# Substitutions in a minibinder against an ATP-binding protein

The target is an ATP-binding protein.

Target sequence: MASVSTTLSLSASLSRLAELSNALYDFVAPLALDPALVYQVDLASCEAFTNIVKHAVNYDDSQHVIITLSHDNHCLTLTLSDAGTAIPDEVLRDLGRSSGLSPDPLIQSSWPEGGMGLILIRSMMDDVSYFTKNGRNIMTLIKFFPSE

Starting binder sequence: SALDRGAEEIAEAFAKQLGGRGKDRIREVLSRYKKNRLAMAVLEEVAKFPGPIAAQLLKLLIERTKKHPVSQQALKDILKVVEEVLAE

Here is the predicted structure of the unmutated complex.
């Protein structure tokens, strides 16, 4: 199957989470994926959107999140893009390490709820990347289809 | 059974992150939910984190799983055990 994609623009409001989730389930329905896999992607994508609303744009719902859903034969890919404040490098570096999280649960990053949200996202997805270009932040979430 | 082996592996993973404690209590909870593939898939990933971090992650996941109440209950039941073990 060739690459398939669709793009959404949602205002940066938590009220749009159901709309994002529905778009994901509709997009993947023809693929007949394992429901547990789709559930993990749904959790991660909704958490990524929540992080943008809360931390990147601070509940400014005049801002929009641009979301691309795509898949090929190997993986499901989501990107979420915002024009808000980027995730601090210190948070990104800590979460880029496989099991390098602090063992003390009382130690918090400079971006506390966003930090746990990023851990949730990373735990549910196979690959997570993040960069800023031309004034926009872009988070990419990848989930591999099971190989047989 | 493959479901019992999966639950046992997850219980062992949690226990390793809890200083070797809590395996039997976690196994008991997991045995009640072993057919809930959504919950078990999520818990398998949570079990990879140190106990205190796993507890924080469970709290967040519980907030995020309201539309799957049976799966959410499994997370709540595991969180209770993890918090009890951490307090000992």
């Amino acid at each position: 199957m060739a690459s398939v994609s669709t793009t959404l623009s949602l205002s940066a409001s938590l009220s749009r989470l159901a709309e994002l989730s529905n778009a994901l389930y509709d997009f993947v329905a023809p693929l007949a994926l394992d429901p547990a896999l789709v559930y993990q992607v749904d959790l991660a994508s909704c958490e990524a959107f929540t992080n943008i609303v809360k931390h990147a744009v601070n509940y400014d719902d005049s801002q929009h999140v641009i979301i691309t859903l795509s898949h090929d034969n190997h993986c499901l890919t989501l990107t979420l893009s915002d024009a808000g404040t980027a995730i601090p490098d210190e948070v990104l570096r800590d979460l880029g390490r496989s099991s390098g999280l602090s063992p003390d649960p009382l130690i918090q990053s400079s971006w506390p709820e966003g930090g746990m949200g990023l851990i949730l996202i990373r735990s549910m997805m196979d690959d997570v990347s993040y960069f800023t270009k031309n004034g926009r932040n872009i988070m990419t979430l990848i989930k591999f289809f099971p190989s047989e | 059974s493959a479901l019992d082996r999966g639950a046992e592996e997850i219980a062992e993973a949690f226990a390793k992150q809890l200083g070797g404690r809590g395996k039997d209590r976690i196994r008991e909870v997991l045995s009640r939910y072993k057919k809930n593939r959504l919950a078990m898939a999520v818990l398998e990933e949570v079990a990879k984190f140190p106990g205190p971090i796993a507890a924080q992650l469970l709290k967040l996941l519980i907030e995020r799983t309201k539309k799957h109440p049976v799966s959410q209950q499994a997370l709540k039941d595991i969180l209770k055990v993890v918090e009890e073990v951490l307090a000992e």

All structures and effects on binding described here are computed, not measured.

## Helix 4 and its neighbors

The first design introduces R64K and T65I into the binder. R64, on helix 4, forms a salt bridge with target E47 and lies near the like charge of target K54, while T65, in the following loop, rests against target Y39. The pair is predicted to weaken binding greatly. K64 keeps the salt bridge and adds a backbone hydrogen bond to target Y39, which I65 also contacts. However, binder L38 loses target P35 and binder V42 loses target Y39, suggesting that helix 3 is less well seated.

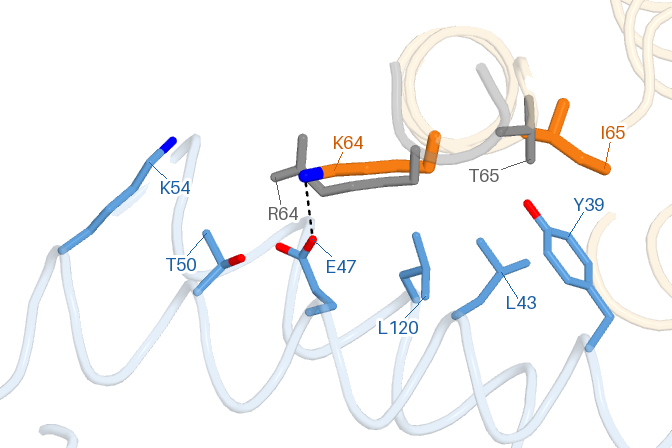
R64K and T65I near target Y39, E47 and K54, with old side chains in gray, new ones in orange and target residues in blue. These views use one predicted model apiece and draw its polar contacts as dashes; the text goes by what most predictions agree on, which may be fewer bonds.

L60M and L61K alter adjacent leucines on helix 4. Both lie against target L120, and L60 also meets target M116. This design is predicted to be strongly deleterious. It yields no reliable bound arrangement, plausibly because lysine brings a charge onto a nonpolar surface, although the methionine may contribute.

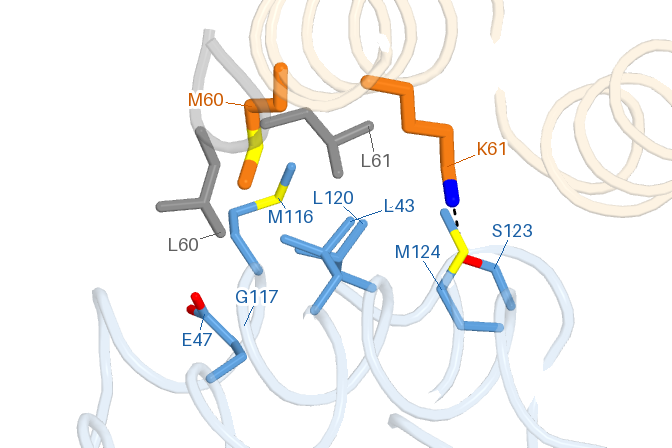
L60M and L61K with target M116, L120 and surrounding residues.

The next design combines E45M on helix 3 with P52M on helix 4. E45 contacts target S123 and M124, whereas P52 has no consistent partner on the target. Together the substitutions are predicted to weaken binding substantially. M45 retains only target S123, and M52 makes no lasting contact. Binder L38 and V42 again lose target P35 and Y39, respectively, so disturbed helix 3 packing may be responsible.

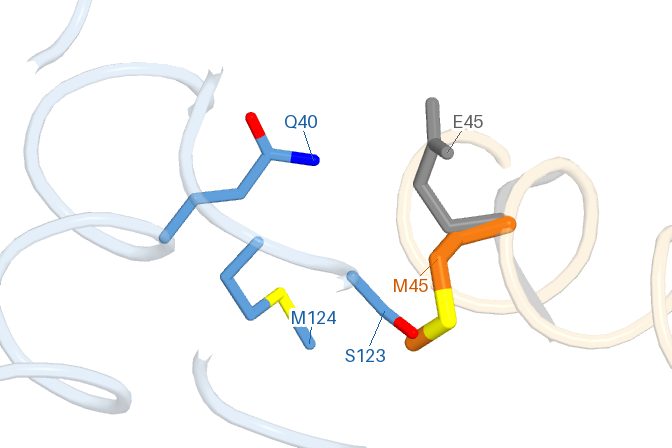
E45M beside target Q40, S123 and M124.

R37S replaces a helix 3 arginine that pairs with target D34, and I53R replaces a helix 4 isoleucine that grazes target P105 and M116. The combination is predicted to be deleterious. S37 only brushes target A36, and binder E45 loses target S123. R53 settles against target P103 and M116, and binder T65 gains a hydrogen bond to target Y39, but these additions apparently do not offset the losses.

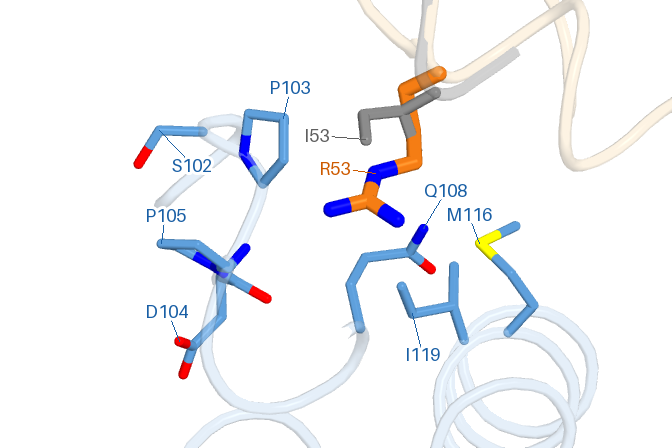
I53R among target residues including P103, P105 and M116.

In the design carrying R64P and S71D, the original residues supply the salt bridge to target E47 and, from helix 5, a glancing contact with target Y39. Binding is predicted to weaken sharply. Neither new residue engages the target steadily. Binder L61 gains target L43, but binder E45 loses target S123 and binder H68 loses target Y39. Besides removing the charge pair, proline probably distorts the end of helix 4.

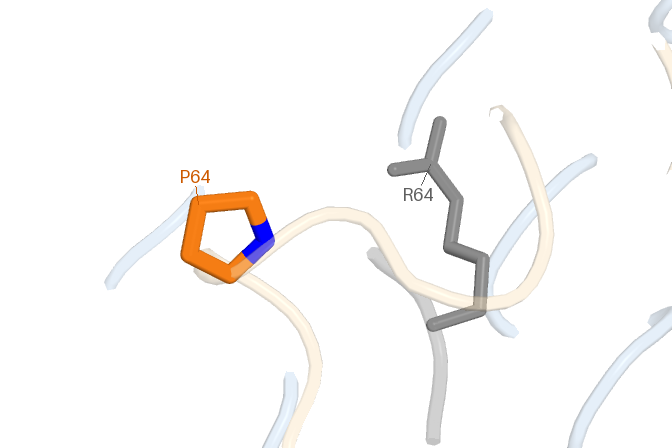
R64P, with the old binder superimposed on the new pose and no target residue close enough to draw.

I53Y and Q56M both fall on helix 4, where I53 skims target P105 and M116 and Q56 leans on target M116. The result is predicted to be highly deleterious. Y53 reaches target P103 and W111, and M56 adds target Q108 while keeping target M116. These contacts do not explain the decline.

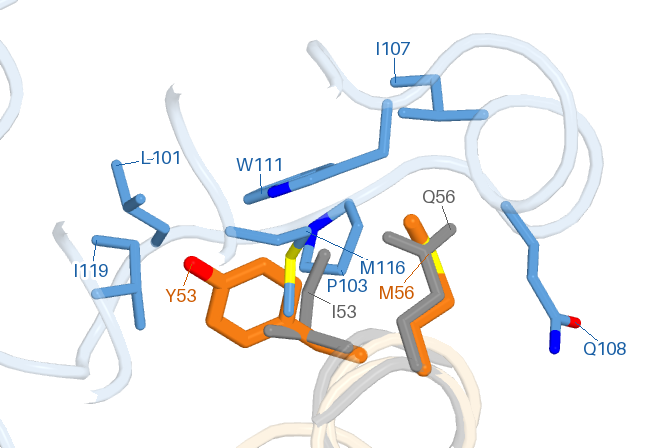
I53Y and Q56M with target P103, Q108, W111 and M116.

L60I and L61Y return to the leucines covering target M116 and L120. These substitutions are predicted to weaken binding severely, leaving the starting sequence as the incumbent. The binder cannot be placed on the target with confidence. A β-branched isoleucine and a bulky tyrosine may fit poorly here, which would mean that shape matters as well as hydrophobicity.

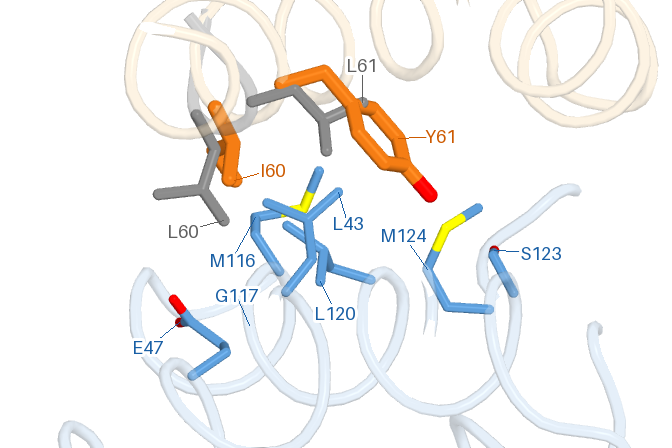
L60I and L61Y facing target L43, M116, L120 and M124.

## Helix 3, the adjoining loop and the periphery

E45G removes the helix 3 side chain that lies against target S123 and M124, and D77E lengthens a helix 5 residue with no regular target contact. The design is predicted to strengthen binding and becomes the incumbent, so both substitutions carry forward. G45 scarcely reaches target S123 and M124, and E77 remains unengaged. Binder A41 now meets target Q40, although binder L38 loses target P35 and binder L57 loses target M116. Glycine may let helix 3 approach more closely than glutamate or methionine does, but its effect is not separated from that of D77E.

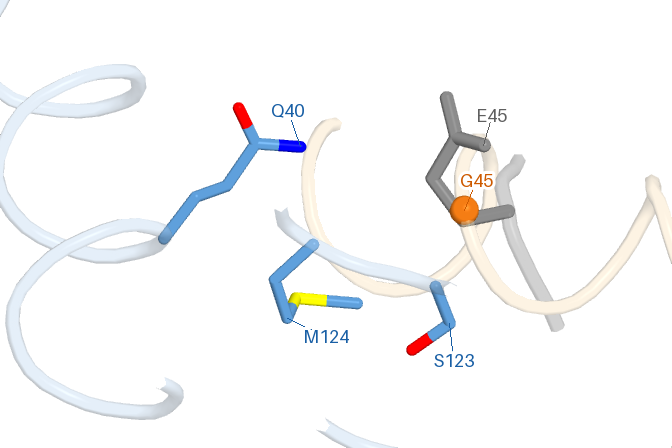
E45G opposite target Q40, S123 and M124.

On this background, G45L replaces the glycine lying just within reach of target S123 and M124, and F49P replaces a loop phenylalanine that contacts target L101, I119 and S123. A large weakening of binding is predicted, and no dependable complex emerges. Leucine may crowd helix 3 away from the target, while proline removes an aromatic contact and restricts the loop backbone.

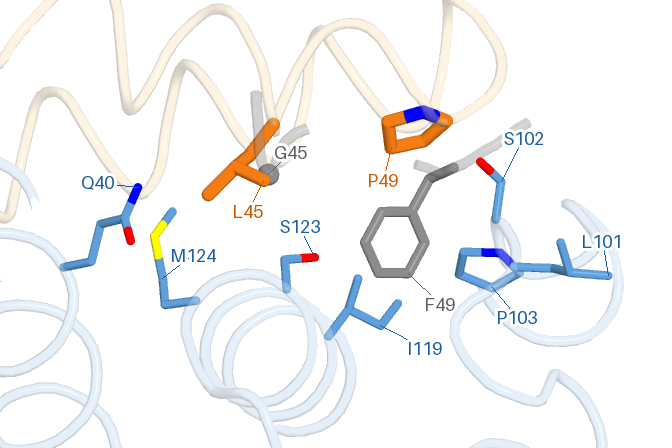
G45L and F49P with target L101, I119, S123 and M124.

E9R reverses a charge on helix 1, at a position without a steady target partner, and S71V changes the helix 5 serine that grazes target Y39. The pair is predicted to be beneficial and joins E45G and D77E in the new incumbent. R9 likewise has no steady partner, and V71 touches target Y39 only lightly. The contacts leave the gain unexplained, and neither substitution can be credited alone.

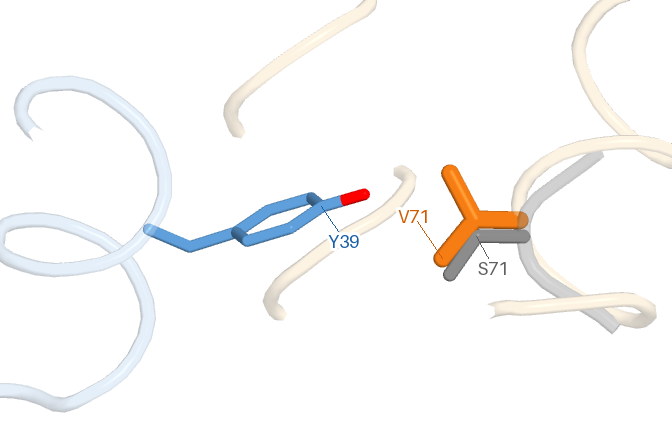
S71V next to target Y39.

A41Y and F49Y place tyrosines on helix 3 and the following loop. In the incumbent, A41 sits against target Q40 and makes a backbone hydrogen bond to it, while F49 lies across target I119, R122 and S123. The predicted effect is strongly deleterious, with no well-defined binding mode. Tyrosine is probably too large for the space that alanine occupies, though the added hydroxyl at position 49 could also carry a cost.

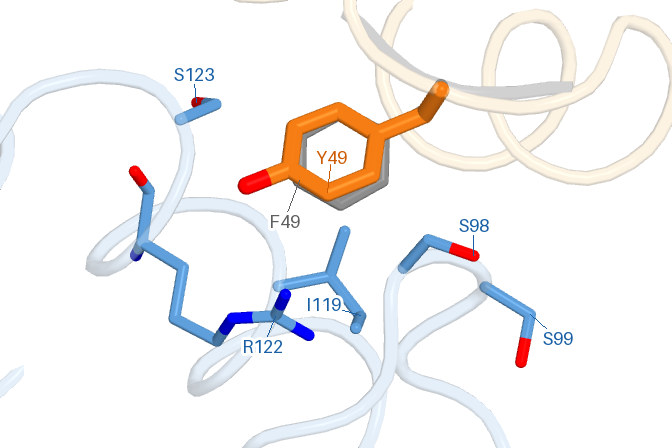
F49Y near target I119, R122 and S123, with the variant superimposed on the earlier design's pose.

R37Y exchanges the salt-bridge partner of target D34, and P50Y replaces a loop proline that has no persistent target contact. This combination is predicted to be neutral, and the incumbent is retained. Y37 merely skims target A36, whereas Y50 rests on target P103. The new packing may compensate for the lost charge pair, or that pair may contribute little.

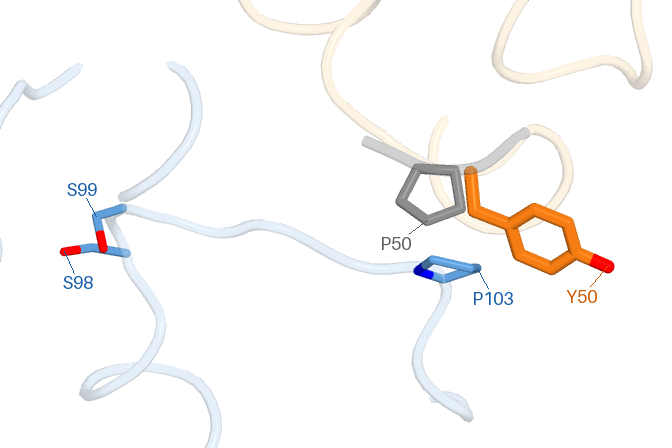
P50Y with target S98, S99 and P103.

## The contact face across helices 3 and 4 and their loops

A41H alters the alanine against target Q40, and L57N alters a helix 4 leucine that contacts target M116, I119 and L120. The two are predicted to weaken binding greatly. The position of the binder becomes uncertain, so no new contacts can be assigned. Histidine, like tyrosine, may overfill position 41, and a polar asparagine is a poor chemical match for the nonpolar surroundings of position 57.

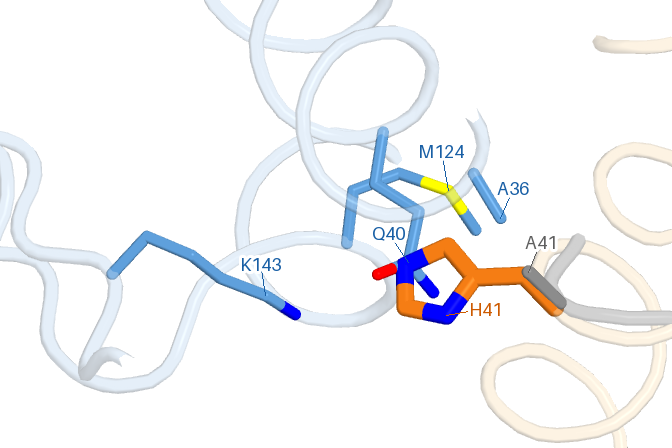
A41H near target A36, Q40 and M124, with the variant overlaid on the earlier design's pose.

The next design pairs R37K with H68P. R37 bridges to target D34, and the loop residue H68 both packs against and hydrogen-bonds to target Y39. The change is predicted to be deleterious. K37 preserves the salt bridge, and P68 keeps the packing but not the hydrogen bond. Target Y39 gains a backbone hydrogen bond with binder K67 and closer contact with binder V71. Loss of the histidine bond or a stiffer loop may outweigh these gains, although a cost from the lysine is not excluded.

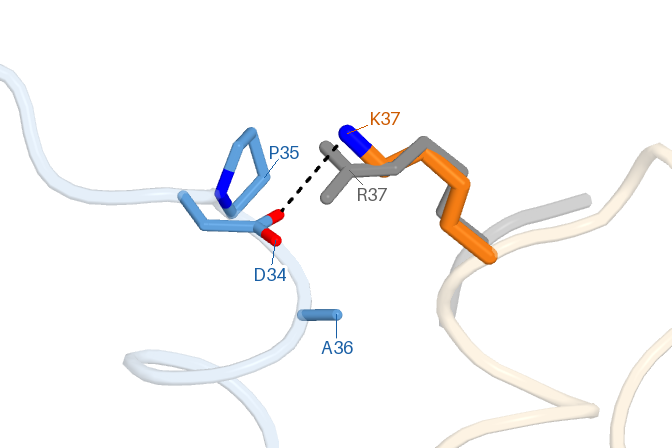
R37K alongside target D34, P35 and A36.

F49N and L61N put small polar amides in place of the phenylalanine on target I119, R122 and S123 and the leucine on target L120. Binding is predicted to weaken. N49 hydrogen-bonds to target S123, and N61 still contacts target L120. Binder K48 gains a hydrogen bond to the backbone of target S123 and binder I53 meets target I119, while binder V42 loses target M124. The new interactions seem insufficient to replace the buried nonpolar surface.

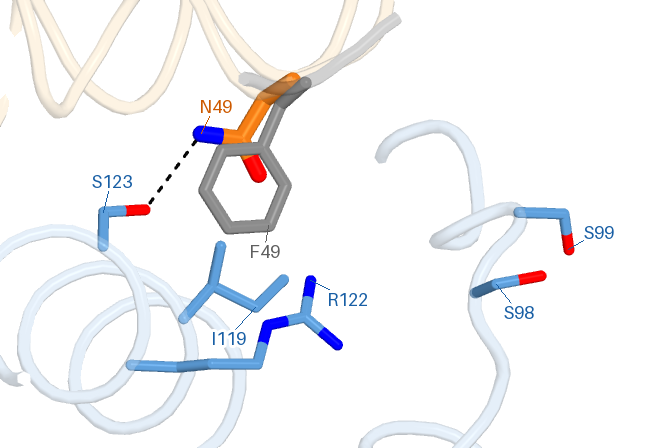
F49N against target I119, R122 and S123.

Q56W and L60M modify helix 4 residues that share target M116, with L60 also touching target L120. The design is predicted to be deleterious. Those contacts persist, W56 adds target Q108, binder I53 reaches target P103, and binder R64 no longer lies near target K54, so the contacts offer no clear cause. Because M60 is compatible with a defined complex here, L61K is the likelier reason that the earlier L60M design lacks one.

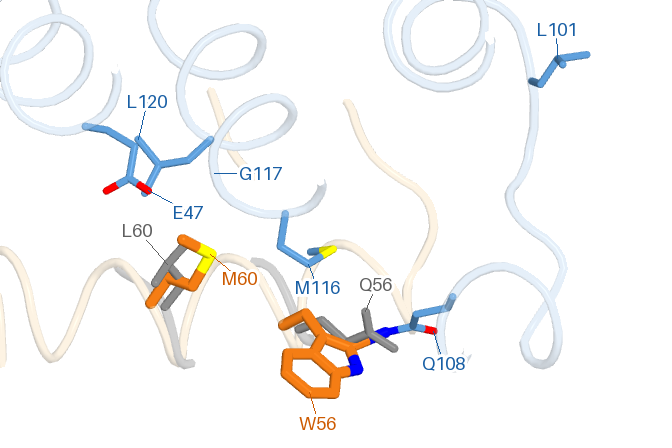
Q56W and L60M with target Q108, M116 and L120.

F49I and L57F exchange aromatic and aliphatic character at two binder positions. F49 covers target I119, R122 and S123, and L57 covers target M116, I119 and L120. The exchange is predicted to weaken binding substantially. F57 keeps the partners of the leucine, but I49 makes only marginal contact with target L101, I119 and S123, and binder V42 loses target M124. Isoleucine probably lacks the reach of the ring, and the larger F57 may displace neighboring packing.

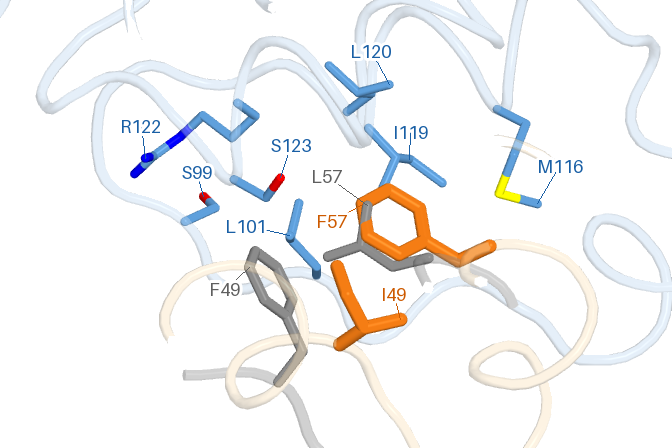
F49I and L57F amid target L101, M116, I119, L120 and S123.

## The complete interface

The best design overall carries E9R, E45G, S71V and D77E. It is predicted to bind far better than the starting sequence, and its interface is modelled with confidence.

Final binder sequence: SALDRGAERIAEAFAKQLGGRGKDRIREVLSRYKKNRLAMAVLEGVAKFPGPIAAQLLKLLIERTKKHPVVQQALKEILKVVEEVLAE

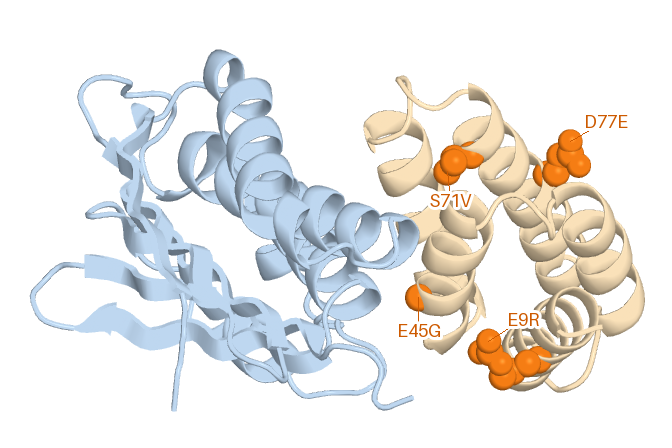
The final complex, with the target in pale blue, the binder in pale orange and the side chains that differ from the start as orange spheres.

The predictions favor a closely fitted nonpolar center: binder L57, L60 and L61 over the patch formed by target M116, I119 and L120, with binder Q56 alongside and the ring of binder F49 across target I119, R122 and S123. On helix 3, they favor small residues, alanine at 41 and glycine at 45, facing target Q40, S123 and M124. Binder L38 and V42, which are not varied, extend the nonpolar contact to target P35, Y39 and M124.

Around this center, the favored design pairs binder R64 with target E47, binder H68 with target Y39, and binder R37 with target D34. The last of these appears replaceable, at least alongside P50Y.

Because the substitutions come in pairs, preferences at single positions remain inferences. With that limit, the predictions argue against bulk at binder positions 41 and 45, polar or reshaped side chains at 49, 57, 60 and 61, larger side chains at 53 and 56, and proline at 49, 64 or 68. They favor preserving the fit of helices 3 and 4 over adding contacts at the edge of the site.